User: The target is a DUF2129 domain-containing protein from Candidatus Izimaplasma.

Target sequence: MIKRKSLIVHFRTPKAVKLIENISPVIYYNKKRRYAICYVNEQEQEAKTNELRAIKLVKRVEESLVITDEYQIDFDVK

Starting nanobody, numbered sequentially: QVQLVESGGGLAQAGGSLRLSCAASGRTISDYTMAWFRQPPGKEREFVAAGSSGDGSRYYADSVKGRFTISRDNAKNTVYLQMNSLKPEDTAVYYCAAFRISPNSPRIIEDYWGQGTQVTVSS

Modelled complex:
Amino acid sequence: MIKRKSLIVHFRTPKAVKLIENISPVIYYNKKRRYAICYVNEQEQEAKTNELRAIKLVKRVEESLVITDEYQIDFDVK
Amino acid sequence: QVQLVESGGGLAQAGGSLRLSCAASGRTISDYTMAWFRQPPGKEREFVAAGSSGDGSRYYADSVKGRFTISRDNAKNTVYLQMNSLKPEDTAVYYCAAFRISPNSPRIIEDYWGQGTQVTVSS
Repeated sequence: MIKRKSLIVHFRTPKAVKLIENISPVIYYNKKRRYAICYVNEQEQEAKTNELRAIKLVKRVEESLVITDEYQIDFDVK
Repeated sequence: QVQLVESGGGLAQAGGSLRLSCAASGRTISDYTMAWFRQPPGKEREFVAAGSSGDGSRYYADSVKGRFTISRDNAKNTVYLQMNSLKPEDTAVYYCAAFRISPNSPRIIEDYWGQGTQVTVSS
């Protein structure tokens, strides 16, 4: 079972968003609060976190578990 | 609870167009970031496009920028992916996803996925 995770990428300036997009899919962006949310799978999480933290315009990266009811259909088998 | 059902896939010629639809039921999609992912044969699922529930921003994978457009019709509770200038590399099962973002916290609190629709692009 592949766990679904998100990375909360806090940035110094909005210019960081294009750099973040090059590393991981951005699904949400808040310019005013200066963060982006990236969707990742578990296998890629560590590598993507390290790449994002290396961006000079990125302040920090937090991990957040996406919690889904186990009644959901397993879409990763398709 | 949100159910997502994709449609509109099929066979297309290179250079052609298809429009995928993702009909949502159970809840309105207005509070959800809606996204498209795809899984090419023998490869991991990859991001295609997202339409943010927040400021309405749209995000695209580099491989589809300028060719694909995500849109939504809240009255029909449906999200679309317009695919133009199709390439054989676009061949994949396309999945619709809905993400709920907490209004007070930078967190995804729910995700839902459709069962997918096959798109095949021949040269």

Reply: All structures and outcomes here are computed rather than measured, with each effect drawn from a comparison of predicted interfaces.

User: What do I101Y and I108F do in the binder's CDR3?

Reply: The predicted effect is negative. The binder cannot be placed reliably with or without these aromatic rings, so contacts offer no explanation. The starting design remains the running best.

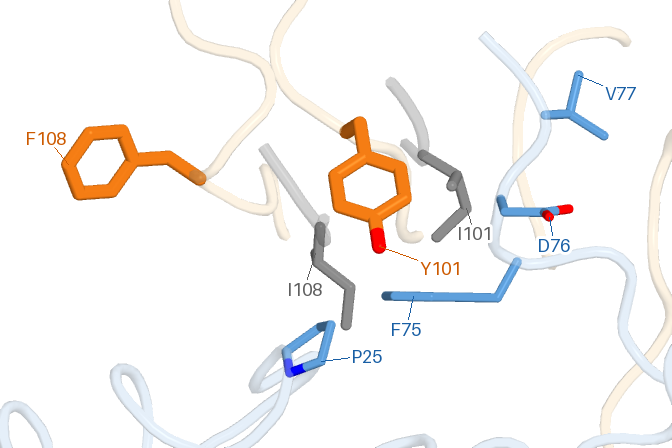
I101Y and I108F near target Pro25, Phe75, Asp76 and Val77, with the old binder overlaid on the new pose (old side chains gray, new orange, target blue). In every panel, a dashed line is a polar contact in that particular model; the description keeps to bonds found in a majority of the models.

User: What about S52N in CDR2 with D111W in CDR3?

Reply: The pair is predicted to boost binding and becomes the running best. A defined pose emerges, with Asn52 against target Tyr28. Trp111 rests on target Ile27 and Ile67 and forms a backbone hydrogen bond with Ile73. An indole plausibly suits these greasy residues better than a carboxylate, though either mutation could be responsible.

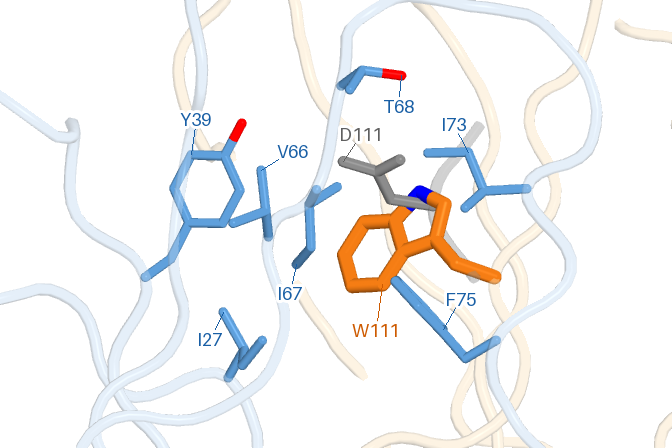
D111W among target Ile27, Tyr39, Ile67 and Ile73.

User: And S105N with E110A, both in CDR3?

Reply: This step is predicted to be neutral and is not kept. Binder residue 105 only grazes target Arg33 either way. Glu110 skims target Ile73, whereas Ala110 sits against Asp74. Binder Arg100 gains a salt bridge to target Asp76, and Ile109 a backbone hydrogen bond to Phe75, without net benefit.

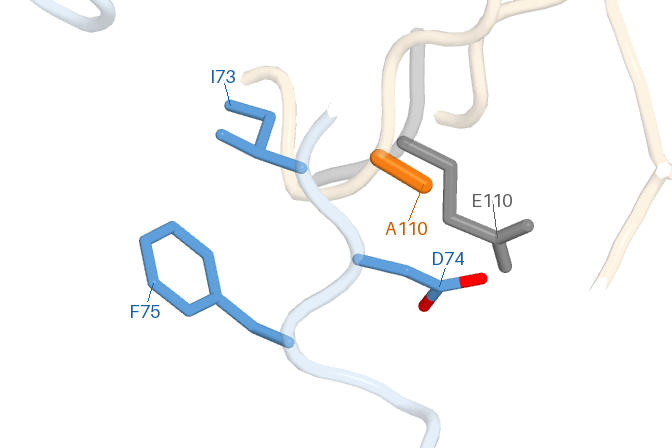
E110A beside target Ile73, Asp74 and Phe75.

User: How do T33N in CDR1 and G54D in CDR2 fare?

Reply: They give a predicted gain, and both carry forward. Thr33 only brushes target Ile27 and Tyr28, while Asn33 settles against Tyr28. Asp54 hydrogen-bonds to that same tyrosine, where glycine has no lasting contact. Together they probably hold it more securely.

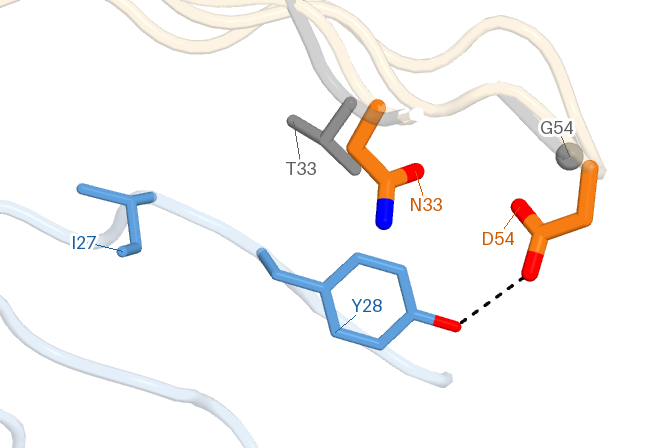
T33N and G54D around target Ile27 and Tyr28.

User: What happens with Y59L in CDR2?

Reply: It outperforms the running best in silico and replaces it. Both side chains cover target Val26 through Tyr29, but leucine gives up a hydrogen bond to the Tyr29 backbone. Binder Ala50 also leaves target Ile27, and Lys65 loses its salt bridge to Glu21. In exchange, binder Trp111 reaches target Tyr39 and Trp113 hydrogen-bonds to the Thr68 backbone. The smaller hydrophobic residue may let the binder seat better overall.

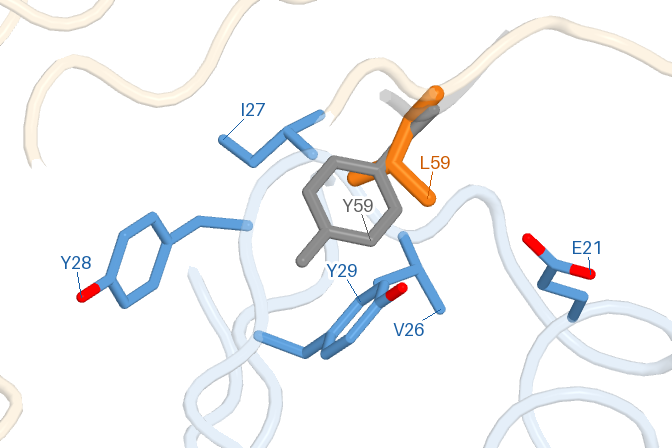
Y59L near target Glu21 and Val26 through Tyr29.

User: And I108T in CDR3?

Reply: It is predicted to diminish binding and is dropped. Ile108 leans on target Ile37, but Thr108 hardly reaches Leu65, and the pose moves. Binder Pro106 loses target Ile8 and Tyr35, while Ile101 trades Tyr28 for Tyr35. New contacts from binder Arg107 and Ile109 do not compensate. Threonine is probably too small and polar for this hydrophobic surface.

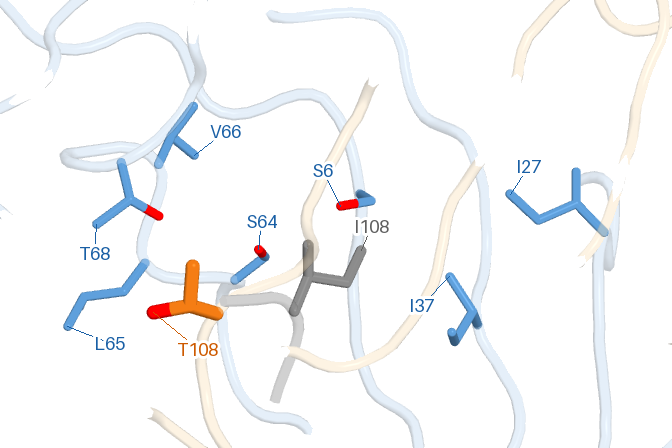
I108T near target Ile27, Ile37 and Leu65.

User: What about reverting N33T together with W111S?

Reply: The result is a large predicted loss, so neither stays. Thr33 loosens the contact with target Tyr28, and binder Phe99 loses that ring too. Ser111 merely grazes target Ile67, where tryptophan covers Ile27 and Tyr39. Two hydrophobic contact areas weaken at once, so their shares cannot be separated.

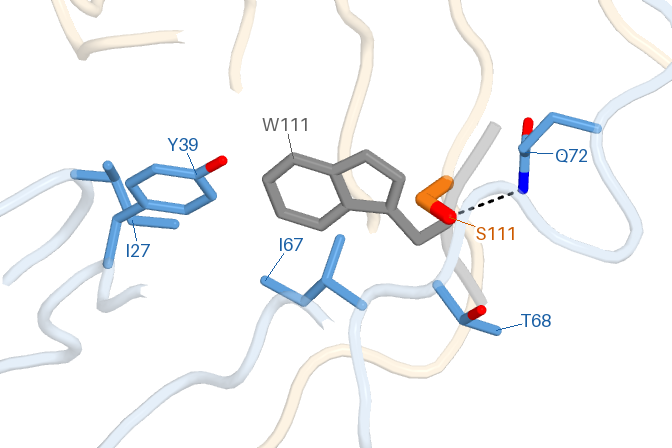
W111S near target Ile27, Tyr39 and Ile67.

User: How does D54E with W111R compare?

Reply: It underperforms in silico and is discarded. Glu54 preserves the hydrogen bond to target Tyr28. Arg111 gives up target Ile27 and Tyr39 for glancing contacts, and binder Trp113 loses Thr68 and Asp69. Putting a charge in place of the indole is the likelier cause, though it is not isolated.

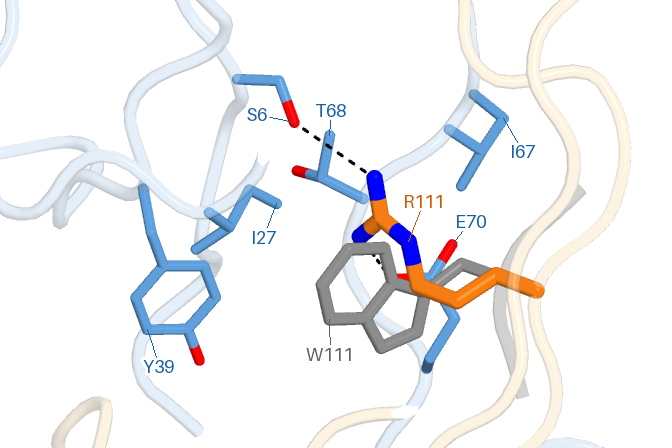
W111R near target Ser6, Ile27, Tyr39 and Glu70.

User: What do N52T and L59E do in CDR2?

Reply: They are predicted to be deleterious, leaving the running best unchanged. Thr52 lies against target Tyr28 as asparagine does. Of leucine's four target partners, Glu59 retains only Tyr29, and it approaches the negative Glu21. Lost packing and charge repulsion could both contribute.

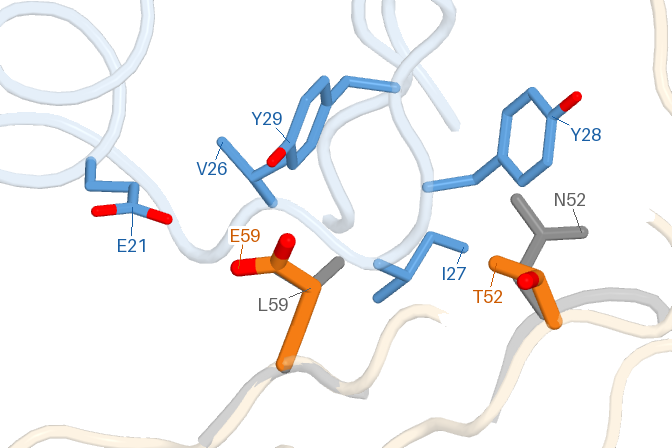
L59E and N52T near target Glu21 and Val26 through Tyr29.

User: And N52W alone?

Reply: The predicted effect is strongly negative, and Asn52 stays. Asparagine fits against target Tyr28, whereas tryptophan leaves the binder without a reliable pose. Since threonine also makes the contact, this spot probably has room only for compact side chains.

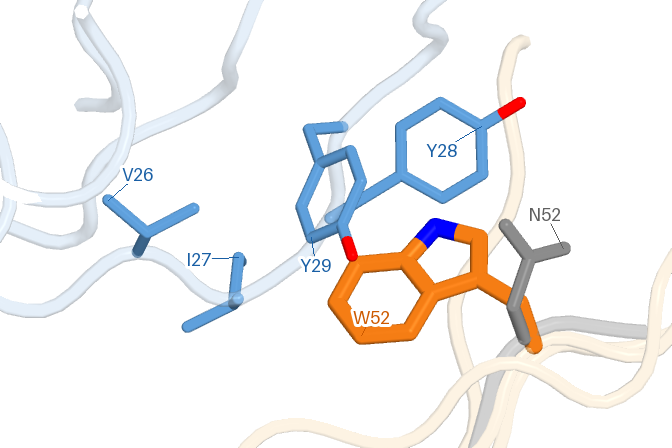
N52W overlaid on the earlier design's pose, beside target Val26 through Tyr29.

User: What about L59Y with W111F?

Reply: This step is predicted to diminish binding sharply and is set aside. Tyr59 restores the hydrogen bond to the target's Tyr29 backbone, but already trails leucine in the earlier comparison. Phe111 loses target Ile27 and Tyr39 and just brushes Thr68, while binder Trp113 leaves Asp69. A smaller aromatic ring may not replace tryptophan, although both mutations could matter.

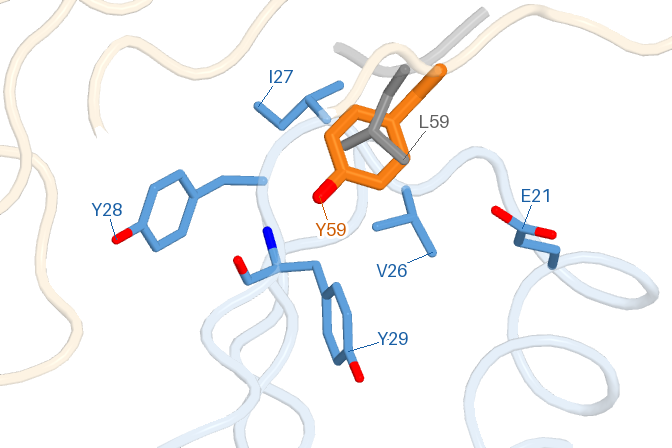
L59Y near target Glu21 and Val26 through Tyr29.

User: How do S53R in CDR2 and I108F in CDR3 fare?

Reply: The predicted effect is positive, giving a new running best. Binder residue 53 has no persistent target contact either way. Residue 108 moves from target Ile37 to Leu65 as the pose adjusts. Binder Arg107 now lies against target Glu62 and Leu65, with a backbone hydrogen bond to the latter, while Trp111 loses Tyr39 and Trp113 loses Thr68 and Asp69. Phenylalanine may favor this arrangement, but it is not isolated. It also appears in the first step's predicted loss, so context may matter.

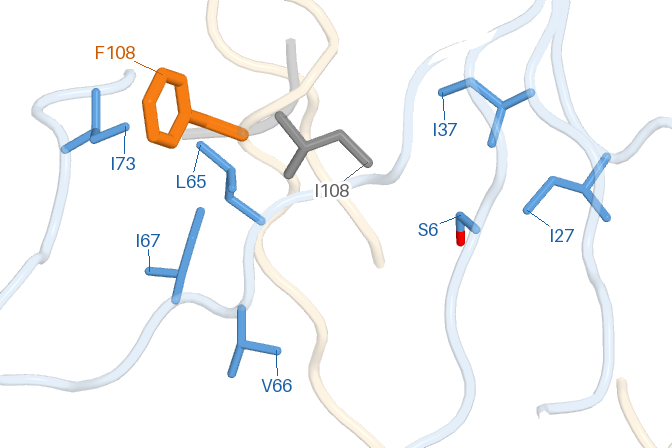
I108F near target Ile37, Leu65 and Ile67.

User: And L59Y with R107V in CDR3?

Reply: They bring a predicted loss and are not retained. Tyr59 again covers leucine's partners and hydrogen-bonds to the target's Tyr29 backbone. Val107 keeps arginine's contacts with target Glu62 and Leu65 but lacks its hydrogen bond to the Glu63 backbone. That bond may help, though the tyrosine alone could explain the result.

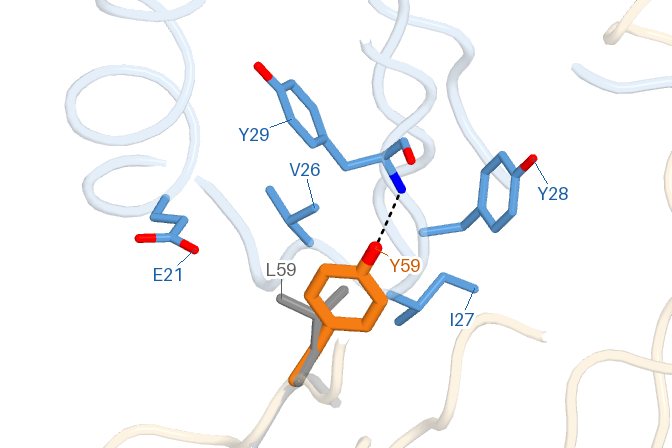
L59Y beside target Val26 through Tyr29, with Glu21 nearby.

User: What does F108Y do?

Reply: Predicted binding is essentially unchanged, so Phe108 remains. Tyrosine keeps target Leu65 and adds Ile73. The shared ring seems to be what counts, with the hydroxyl merely tolerated.

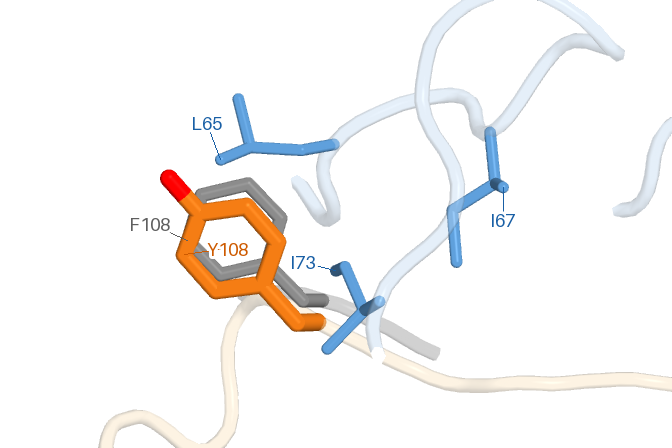
F108Y near target Leu65, Ile67 and Ile73.

User: What about R100G in CDR3?

Reply: It is predicted to be deleterious, and Arg100 stays. Neither residue contacts the target consistently, but the loop's contacts change. Binder Ile101 loses target Ile37, Pro103 switches its hydrogen bond from Arg33 to Tyr35, and Asn104 bonds to Arg33. Glycine's flexibility may unsettle the loop.

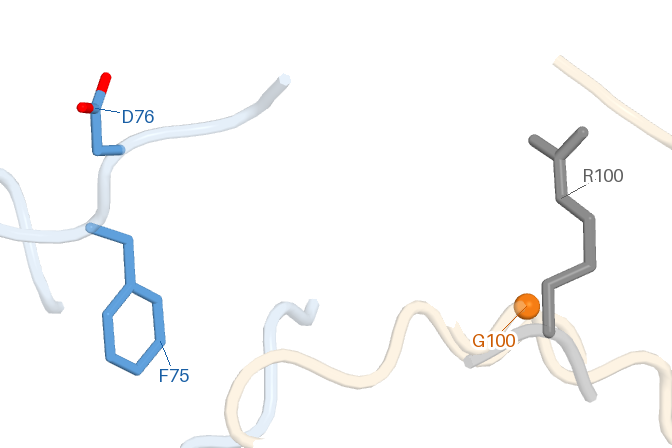
R100G with target Phe75 and Asp76.

User: And R27Y in CDR1 with S57K in CDR2?

Reply: The pair underperforms in silico and is dropped. Binder residue 27 makes no stable target contact in either form. Lys57 presses on target Tyr29, which serine only skims, but binder Asn52 loses its hydrogen bond to the Tyr29 backbone. The longer side chain may disturb CDR2, though the cause is uncertain.

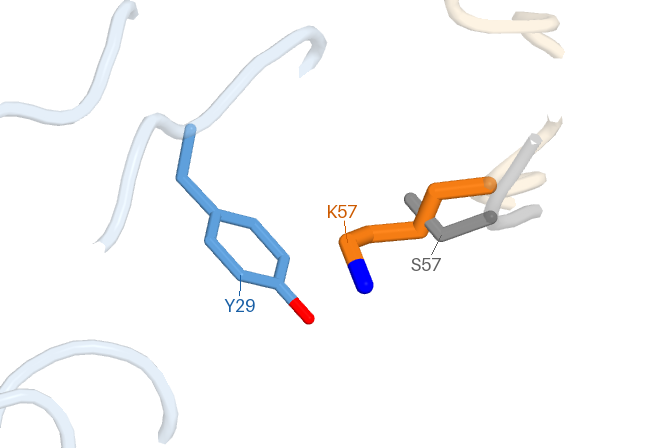
S57K beside target Tyr29.

User: Which design is best overall, and what does this target want?

Reply: The best carries T33N, S52N, S53R, G54D, Y59L, I108F and D111W. It far outperforms the start in silico and has a confidently predicted interface.

Final sequence: QVQLVESGGGLAQAGGSLRLSCAASGRTISDYNMAWFRQPPGKEREFVAAGNRDDGSRLYADSVKGRFTISRDNAKNTVYLQMNSLKPEDTAVYYCAAFRISPNSPRFIEWYWGQGTQVTVSS

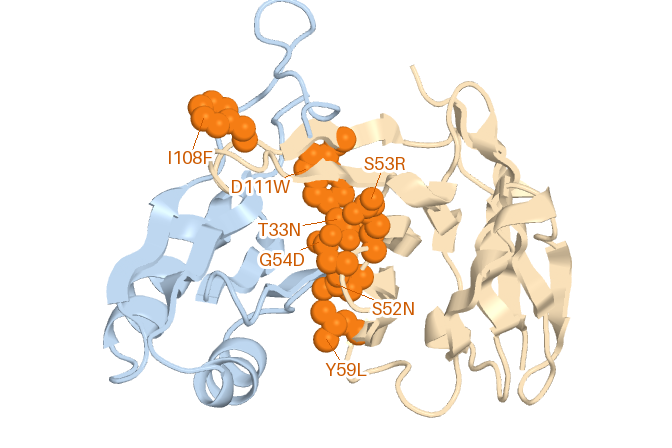
The whole final complex, with the target pale blue, the binder pale orange and side chains that differ from the start as orange spheres.

The predictions favor a binder that surrounds target Ile27 and Tyr28. Compact polar Asn33, Asn52 and Asp54 meet Tyr28, alongside hydrophobic Phe99 and Ile101. Leucine at binder position 59 covers target Val26 through Tyr29, and tryptophan at 111 covers Ile27.

Nearby, the models favor an aromatic ring at binder position 108 against target Leu65, with Arg107 hydrogen-bonding to that strand's backbone. Binder Pro106 and Ile109 cover target Ile8, Tyr35 and Ile37. The framework contributes Phe37 on target Tyr39, Phe47 on Pro25 and Ile27, and a salt bridge from Glu44 to Arg4.

In the binder, the predictions argue against tryptophan at 52, tyrosine at 59, glycine at 100 and threonine at 108. With less certainty, because these come in paired mutations, they also disfavor an acid at 59 and replacing Trp111. An added hydrogen bond or salt bridge does not by itself ensure a predicted gain.